# Designing a minibinder for universal stress protein F

A tyrosine on one of its helices marks the site we are looking at on universal stress protein F from Enterobacterales. Around it lie a leucine and a valine, proline-bearing loops and a cluster of acidic side chains. The binder is a helical miniprotein of 85 residues.

Target sequence: MYKNILVPIDIDEDNLMNKAIPLVEDIAKNEDPYVHFLYVLPKLPQSSYYRLVMNGDQLDQGCLKASAEKELTKIIERFDLPDDRMQTHICIGTPRDAILQVADEVNADLIVIGSHNPEDDSYHIGSTAADITRYAKRSVMVVR

Starting binder: SHYSDEEKKRLVERFITKMLMLYAQGILTKKEAKDYAINFMEMLGVSEEEIDEYMRILVFLLRVVERKLEDGVSVEKILEYLSEN

Backbone model:
Amino acid sequence: MYKNILVPIDIDEDNLMNKAIPLVEDIAKNEDPYVHFLYVLPKLPQSSYYRLVMNGDQLDQGCLKASAEKELTKIIERFDLPDDRMQTHICIGTPRDAILQVADEVNADLIVIGSHNPEDDSYHIGSTAADITRYAKRSVMVVR
Amino acid sequence: SHYSDEEKKRLVERFITKMLMLYAQGILTKKEAKDYAINFMEMLGVSEEEIDEYMRILVFLLRVVERKLEDGVSVEKILEYLSEN
């Protein structure tokens, strides 16, 4: 019986999103949980990178978060869930730390995370799913 | 590797910036940029954890460049953003 589900979103992994959507929807139909969507942004080490993201005029993390929030809001529309059962979260930092921290903050009883697509192995050198499975004090569902 | 951690950081950041510029110019694909960055960092002896962190930055910024090109931002403008501190 799940009341609070945390779903970290990987915007660049369409195949993973396609597998996660029906799973989360099935759980939500039976248990009517709150679903918390989390997008974790990297901390950018140079001002030129912020300038790139913001078209040169505004160089702060607040603008970056606002842009990410808009994008995440569009993505969660793909989930057939009641609007009053969905919440969005934007963090800057490492995925492992952000996921574990938000799980504590929202009292998540399930974390639904993806594993990397095998077809895109050329840059896969670590696994957030493995780290979360090892360190989370909550149920973890890994979508493959 | 004979490079200090600070020297490695500087070299990797410069390399990432170059990969973004070459991608924006159509010289490299996203896959090529990612593969070259991993190989460069491995050659420098960057730790696996740090490689993962830098790759998250590169993947994010490649998507930003892709989106800007699709929105009609010129290559020259993208290069201009990347060329200053």

All structures and binding effects here come from computation, not from bench experiments. Each mutant is built on, and compared with, the current lead, meaning the best design so far. Swaps always refer to binder residues.

## 1. I38D/I51V/E84Q

I38D/I51V/E84Q is likely neutral for binding, relative to the starting design. Binder I38, on helix 2, rests against target Y123, and I51, on helix 3, against target I125. Neither replacement keeps a steady contact, and binder D52 also leaves I125. On helix 4, E84 only grazes target S48 and R51, and Q84 has no lasting partner. These contacts appear dispensable, and the starting design remains the current lead.

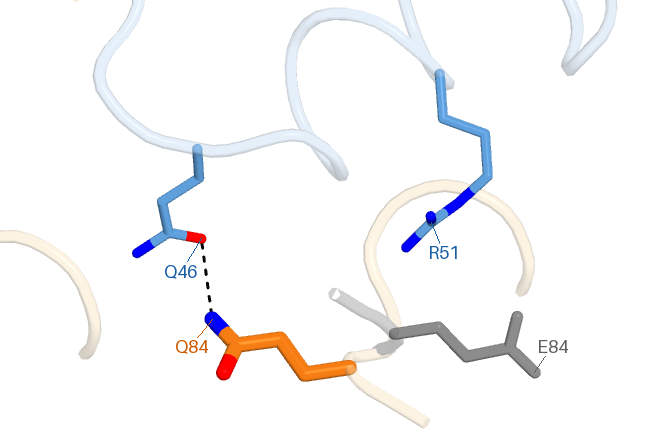
E84Q near target Q46 and R51, with the old side chain in gray, the new one in orange and target residues in blue. Only one of the repeated predictions is pictured each time, with dashes for its possible hydrogen bonds; the text follows the consensus of the predictions, so the two can differ.

## 2. E13L/D52E/F60Y

On this prediction, E13L/D52E/F60Y would make binding stronger. On helix 1, L13 keeps the contact with target P45 and the backbone hydrogen bond to Y49. It gives up the hydrogen bond to Q46, which binder T17 now supplies. On helix 3, the longer E52 trades packing against target I125 for hydrogen bonds to the side chain and backbone of S127. Y60 lies against target L41, P42, L44 and V53, as the phenylalanine did, and binder L61 gains contact with L44.

The extra reach of E52 is a plausible contributor, but no swap is tested alone. All three carry forward into the new lead.

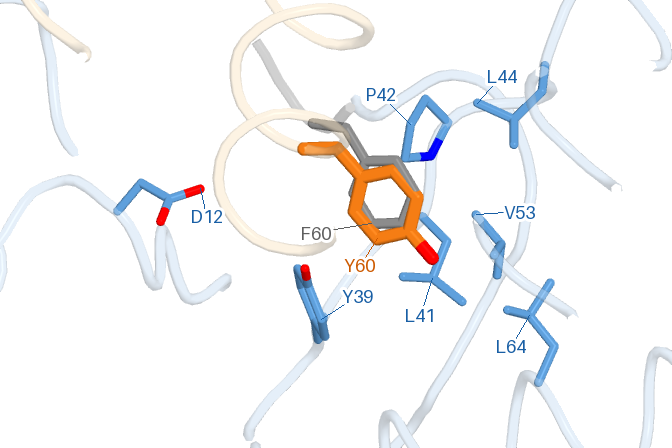
F60Y among target L41, P42, L44 and V53.

## 3. E52D/I57T/Y81L

Carrying E52D/I57T/Y81L, the binder is predicted to bind worse than the current lead. D52 loses target S127 and hydrogen-bonds to Y123 instead. T57, on helix 3, still touches target P45 and Y49, though with less nonpolar surface. On helix 4, L81 retains target R51, L52 and N55, but loses the tyrosine's contact with G56 and its hydrogen bond to the N55 backbone. Binder L20 and L61 also lose contact with target Y49 and L44, respectively. Several small losses may be adding up.

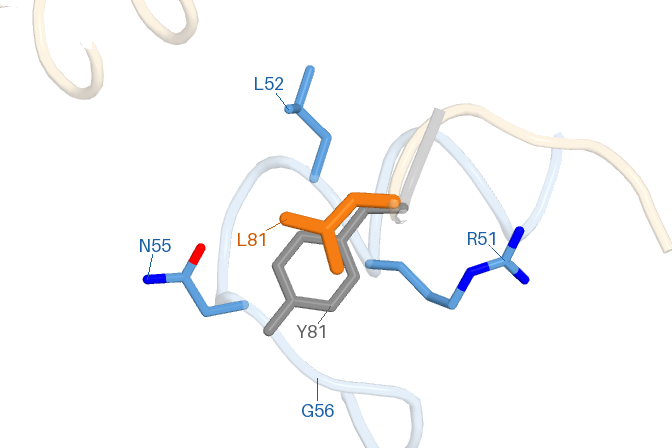
Y81L beside target R51, L52, N55 and G56.

## 4. L20D/V59I/K68I

L20D/V59I/K68I is likely to be severely detrimental to binding. No reliable complex emerges, so only the old contacts can guide us. Binder L20, on helix 1, lies against target Y49, and V59, on helix 3, against D12. Further along helix 3, K68 packs against target L52 and V53 while hydrogen-bonding to N55 and the L52 backbone.

Isoleucine cannot replace lysine's polar tip, and aspartate is a poor partner for an aromatic face. Either could matter more than the conservative V59I.

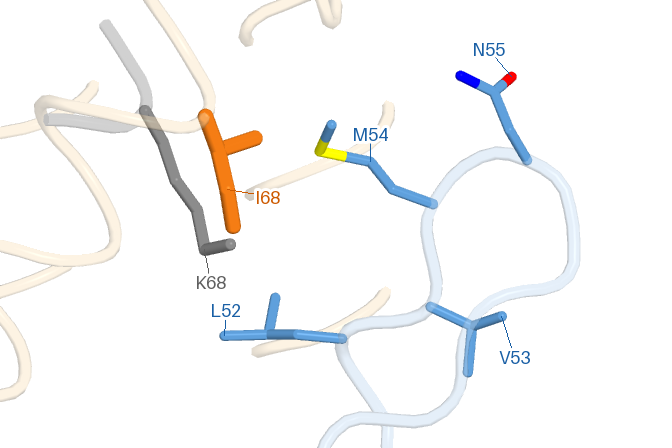
K68I with target L52, V53, M54 and N55.

## 5. R56A/R63E/L82V

The prediction is that R56A/R63E/L82V would make binding much weaker, with no dependable placement on the target. In the current lead, helix 3's R56 lies against target P42 and P95 and hydrogen-bonds to the G93 backbone. R63, on the same helix, forms salt bridges with target D12 and E71. L82, on helix 4, touches target Y49 and L52.

Alanine removes arginine's reach, glutamate puts a negative charge among acids, and valine shortens a hydrophobic side chain. Each is a reasonable suspect.

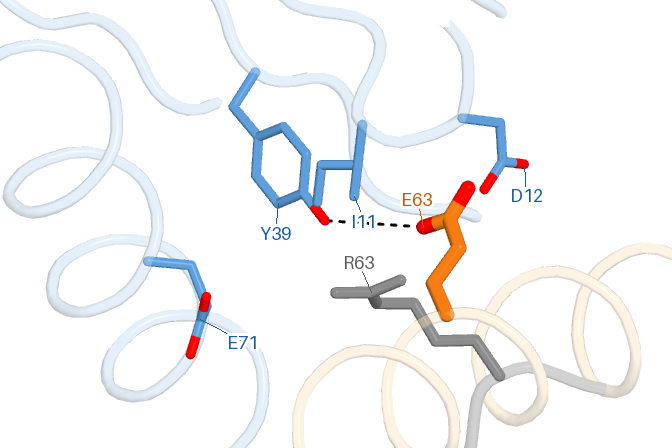
R63E near target I11, D12, Y39 and E71.

## 6. L20R/R56H/Y81F

With L20R/R56H/Y81F, the binder is expected to bind far worse than the current lead. Again, the modelled complex is too uncertain to read. R20 brings charge to where leucine meets target Y49, H56 is shorter than the arginine that reaches G93, and F81 lacks the hydroxyl available for bonding to the N55 backbone. The damage cannot be assigned to any one swap.

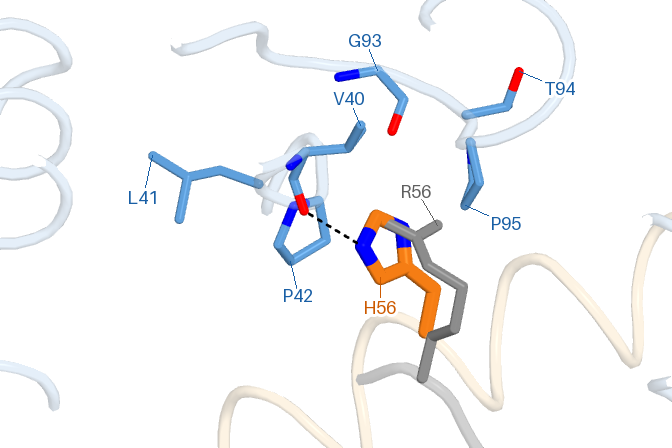
R56H near target P42, G93 and P95.

## 7. R56N

R56N is likely detrimental to binding, compared with the current lead. Asparagine keeps contact with target P95 but loses P42 and the hydrogen bond to G93. Elsewhere, binder L20, V59 and L61 lose contacts, and binder E52 ends up near the like-charged target D131.

This single swap shows that position 56 matters in the model. Arginine probably suits it because its long chain can lie along the prolines while its tip reaches a backbone carbonyl.

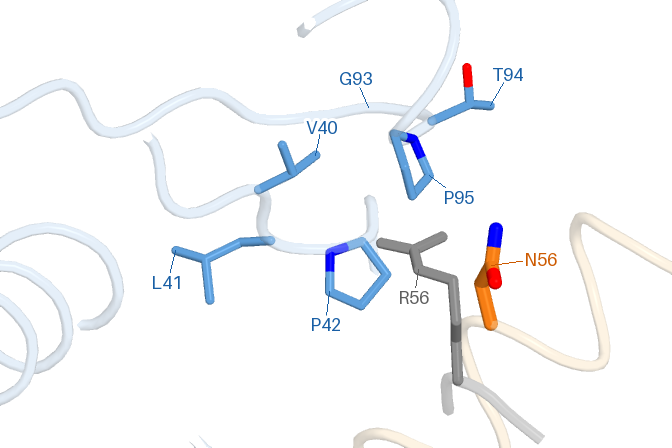
R56N with target V40, P42, G93 and P95.

## 8. I38F

As modelled, I38F would leave binding about the same. In the current lead, binder I38 touches target S122 and Y123, whereas the phenylalanine has no steady partner. Binder L13 picks up target Q46. As in mutant 1, this helix 2 contact seems optional. The swap is not kept.

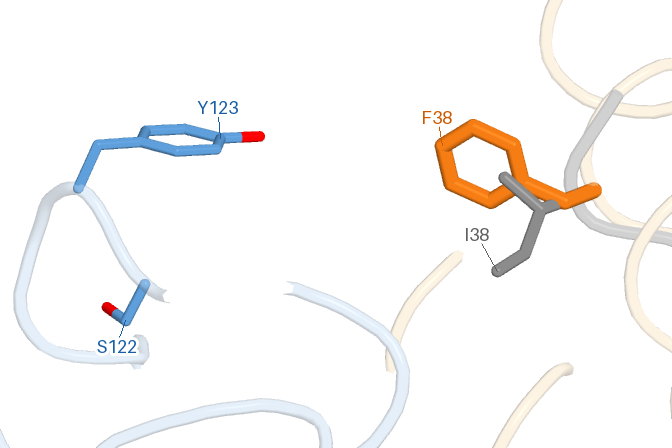
I38F near target S122 and Y123.

## 9. K77R

Carrying K77R, the binder is predicted to bind much like the current lead. Neither side chain at this helix 4 position consistently touches the target, and the charge is preserved. The lead is unchanged.

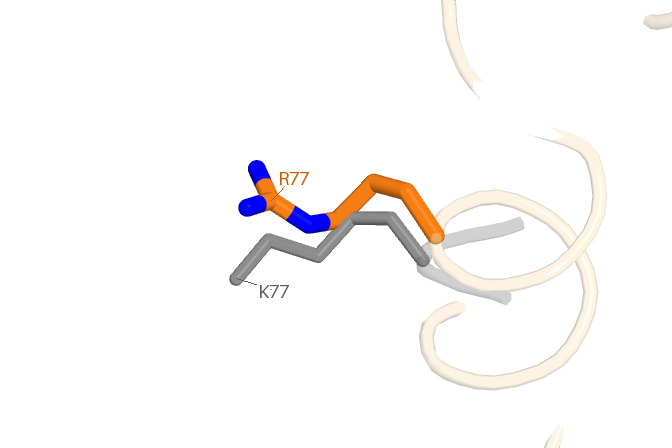
K77R, with no target residue close enough to be drawn.

## 10. E49D

E49D is likely neutral for binding. Binder position 49 sits on helix 3 and makes no persistent target contact with either acid, so shortening it has little to disturb. It is not carried forward.

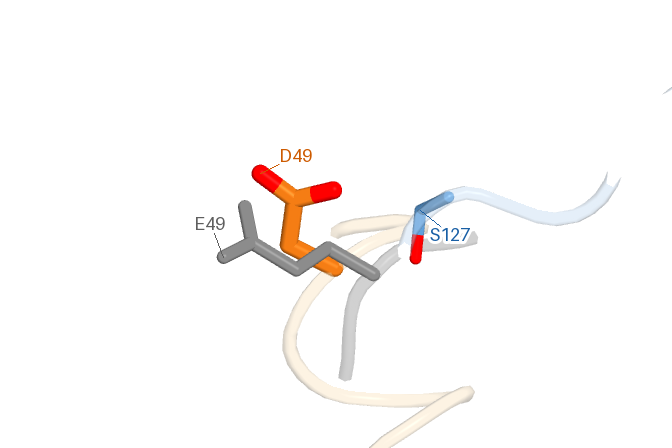
E49D with target S127.

## 11. T17W/V59K/L61Y

On this prediction, T17W/V59K/L61Y would make binding far weaker, and no trustworthy arrangement is found. Beforehand, binder T17 hydrogen-bonds to target Q46 and Y49, L61 packs against L44 and Y49, and V59 touches D12.

Two bulky aromatics arriving around target Y49 could crowd it. Lysine near the acidic D12 is chemically reasonable, but its own effect is hidden in this combination.

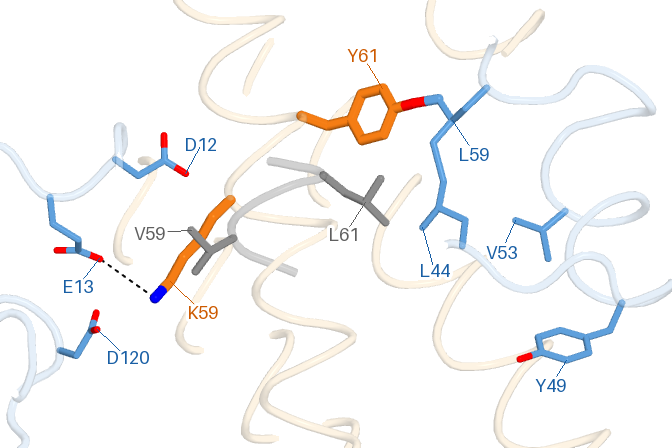
L61Y and V59K with target D12, E13, L44, Y49 and V53.

## 12. T17I/R56H/S83E

With T17I/R56H/S83E, the binder is expected to bind worse than the current lead. I17 exchanges hydrogen bonds to target Q46 and Y49 for packing against Y49. H56 still touches target P42 and P95 and adds V40 and L41, but its hydrogen bond moves from the G93 backbone to that of V40. E83, on helix 4, keeps the serine's backbone hydrogen bond to target R51.

Binder L13 and I16 gain packing against target Y49, while L20 and L82 lose it. This rearrangement or the missing arginine may explain the decline. Since a complex is still modelled, R56H alone probably does not explain mutant 6.

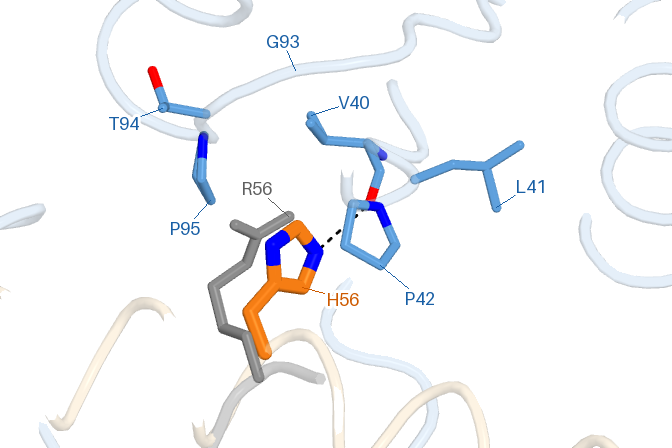
R56H beside target V40, L41, P42, G93 and P95.

## 13. V59K

V59K is likely beneficial for binding, relative to the current lead. Valine only rests against target D12. Lysine keeps that contact and adds salt bridges to target D10 and E13. Binder R63 also gains a hydrogen bond to target Y39, I57 reaches P42, and L13 touches Q46.

A long, positive side chain appears to complement this acidic loop. The result also points to T17W, L61Y or both as the trouble in mutant 11. V59K joins the lead.

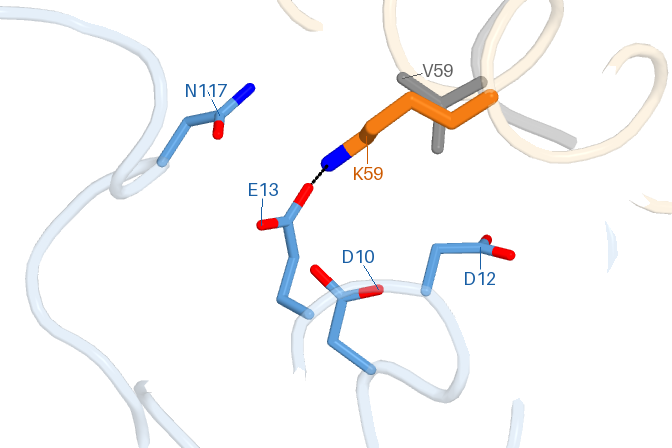
V59K with target D10, D12, E13 and N117.

## 14. L61M

By this prediction, L61M would make little difference to binding. The flexible methionine keeps target L44 and Y49 and extends to L52 and V53. However, binder Y60 loses target V53 and I57 loses P42, so packing seems to be redistributed without a net gain. Leucine stays.

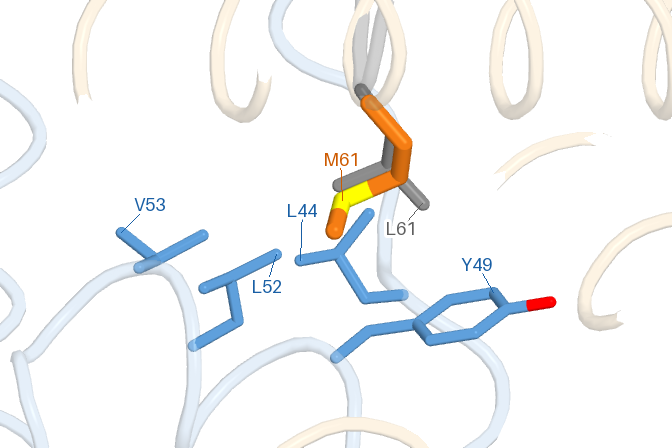
L61M among target L44, Y49, L52 and V53.

## 15. M21K/I38F/F40Y

Carrying M21K/I38F/F40Y, the binder is predicted to bind about as well as the current lead. Positions 21, on helix 1, and 40, on helix 2, have no steady target contact before or after. I38 has none in this lead either, while F38 touches target Y123, as does binder M55. Meanwhile, binder K34 loses its salt bridge to target E119. Changes along this edge again seem to count for little, and none is kept.

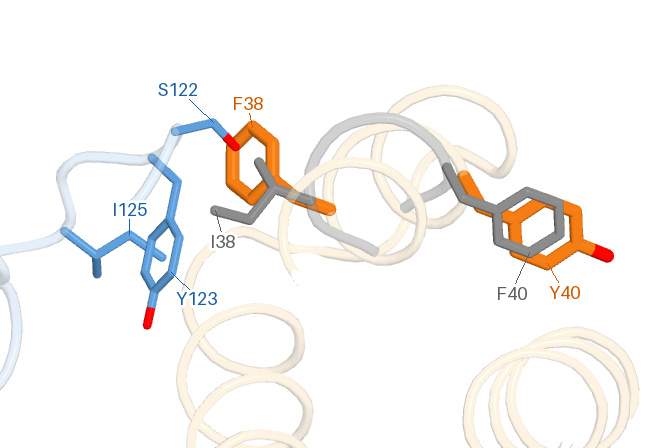
I38F and F40Y near target S122, Y123 and I125.

## 16. E52Y/R56L/K68V

E52Y/R56L/K68V is likely detrimental to binding. Y52 abandons target G126 and S127, instead touching H124 and hydrogen-bonding to T128. L56 retains target P95 but loses P42 and the hydrogen bonds to the V40 and G93 backbone. V68 only brushes target L52, giving up lysine's hydrogen bonds to L52, V53 and N55.

The swaps are not separated, but stripping long, polar side chains from positions 56 and 68 fits the earlier losses there. The current lead stands.

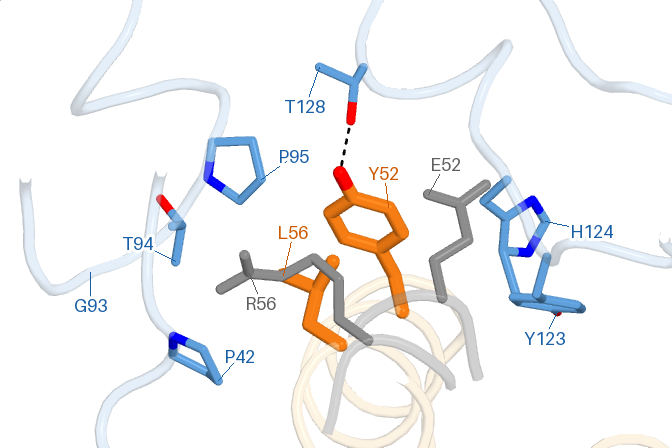
E52Y and R56L with target P42, G93, P95, H124 and T128.

## What this target wants from a binder

The best design overall is mutant 13, which carries E13L/D52E/V59K/F60Y. It has a confidently modelled interface and is predicted to bind better than the start.

Final binder: SHYSDEEKKRLVLRFITKMLMLYAQGILTKKEAKDYAINFMEMLGVSEEEIEEYMRILKYLLRVVERKLEDGVSVEKILEYLSEN

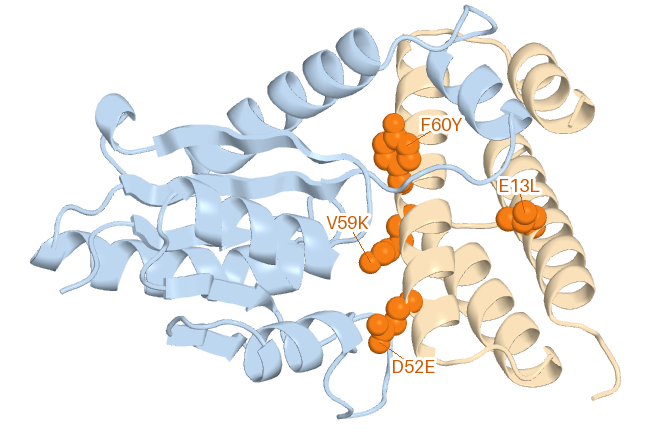
The whole final complex, with the target in pale blue, the binder in pale orange and side chains that differ from the start as orange spheres.

The predictions favor an interface carried by helix 3, with long, basic side chains. The clearest evidence is for binder K59, facing target D10, D12 and E13, and R56, spanning the prolines to reach the target backbone. Combined swaps also support keeping R63 by target D12 and E71, K68 by N55, and glutamate at 52 for target S127.

Around target L44, Y49, L52 and V53, the favored design offers nonpolar surface from binder L20, I57, Y60, V64, V65 and L82, with leucine or methionine at 61. Binder T17 and Y81 add hydrogen bonds at the rim.

The predictions argue against replacing R56 with a shorter residue. More tentatively, avoid an acid at 63, charge at 20, a branched hydrophobe at 68, and bulky aromatics at 17 and 61 together. Binder positions 21, 38, 40, 49, 51, 77 and 84 appear to tolerate the swaps tried, with no predicted gain.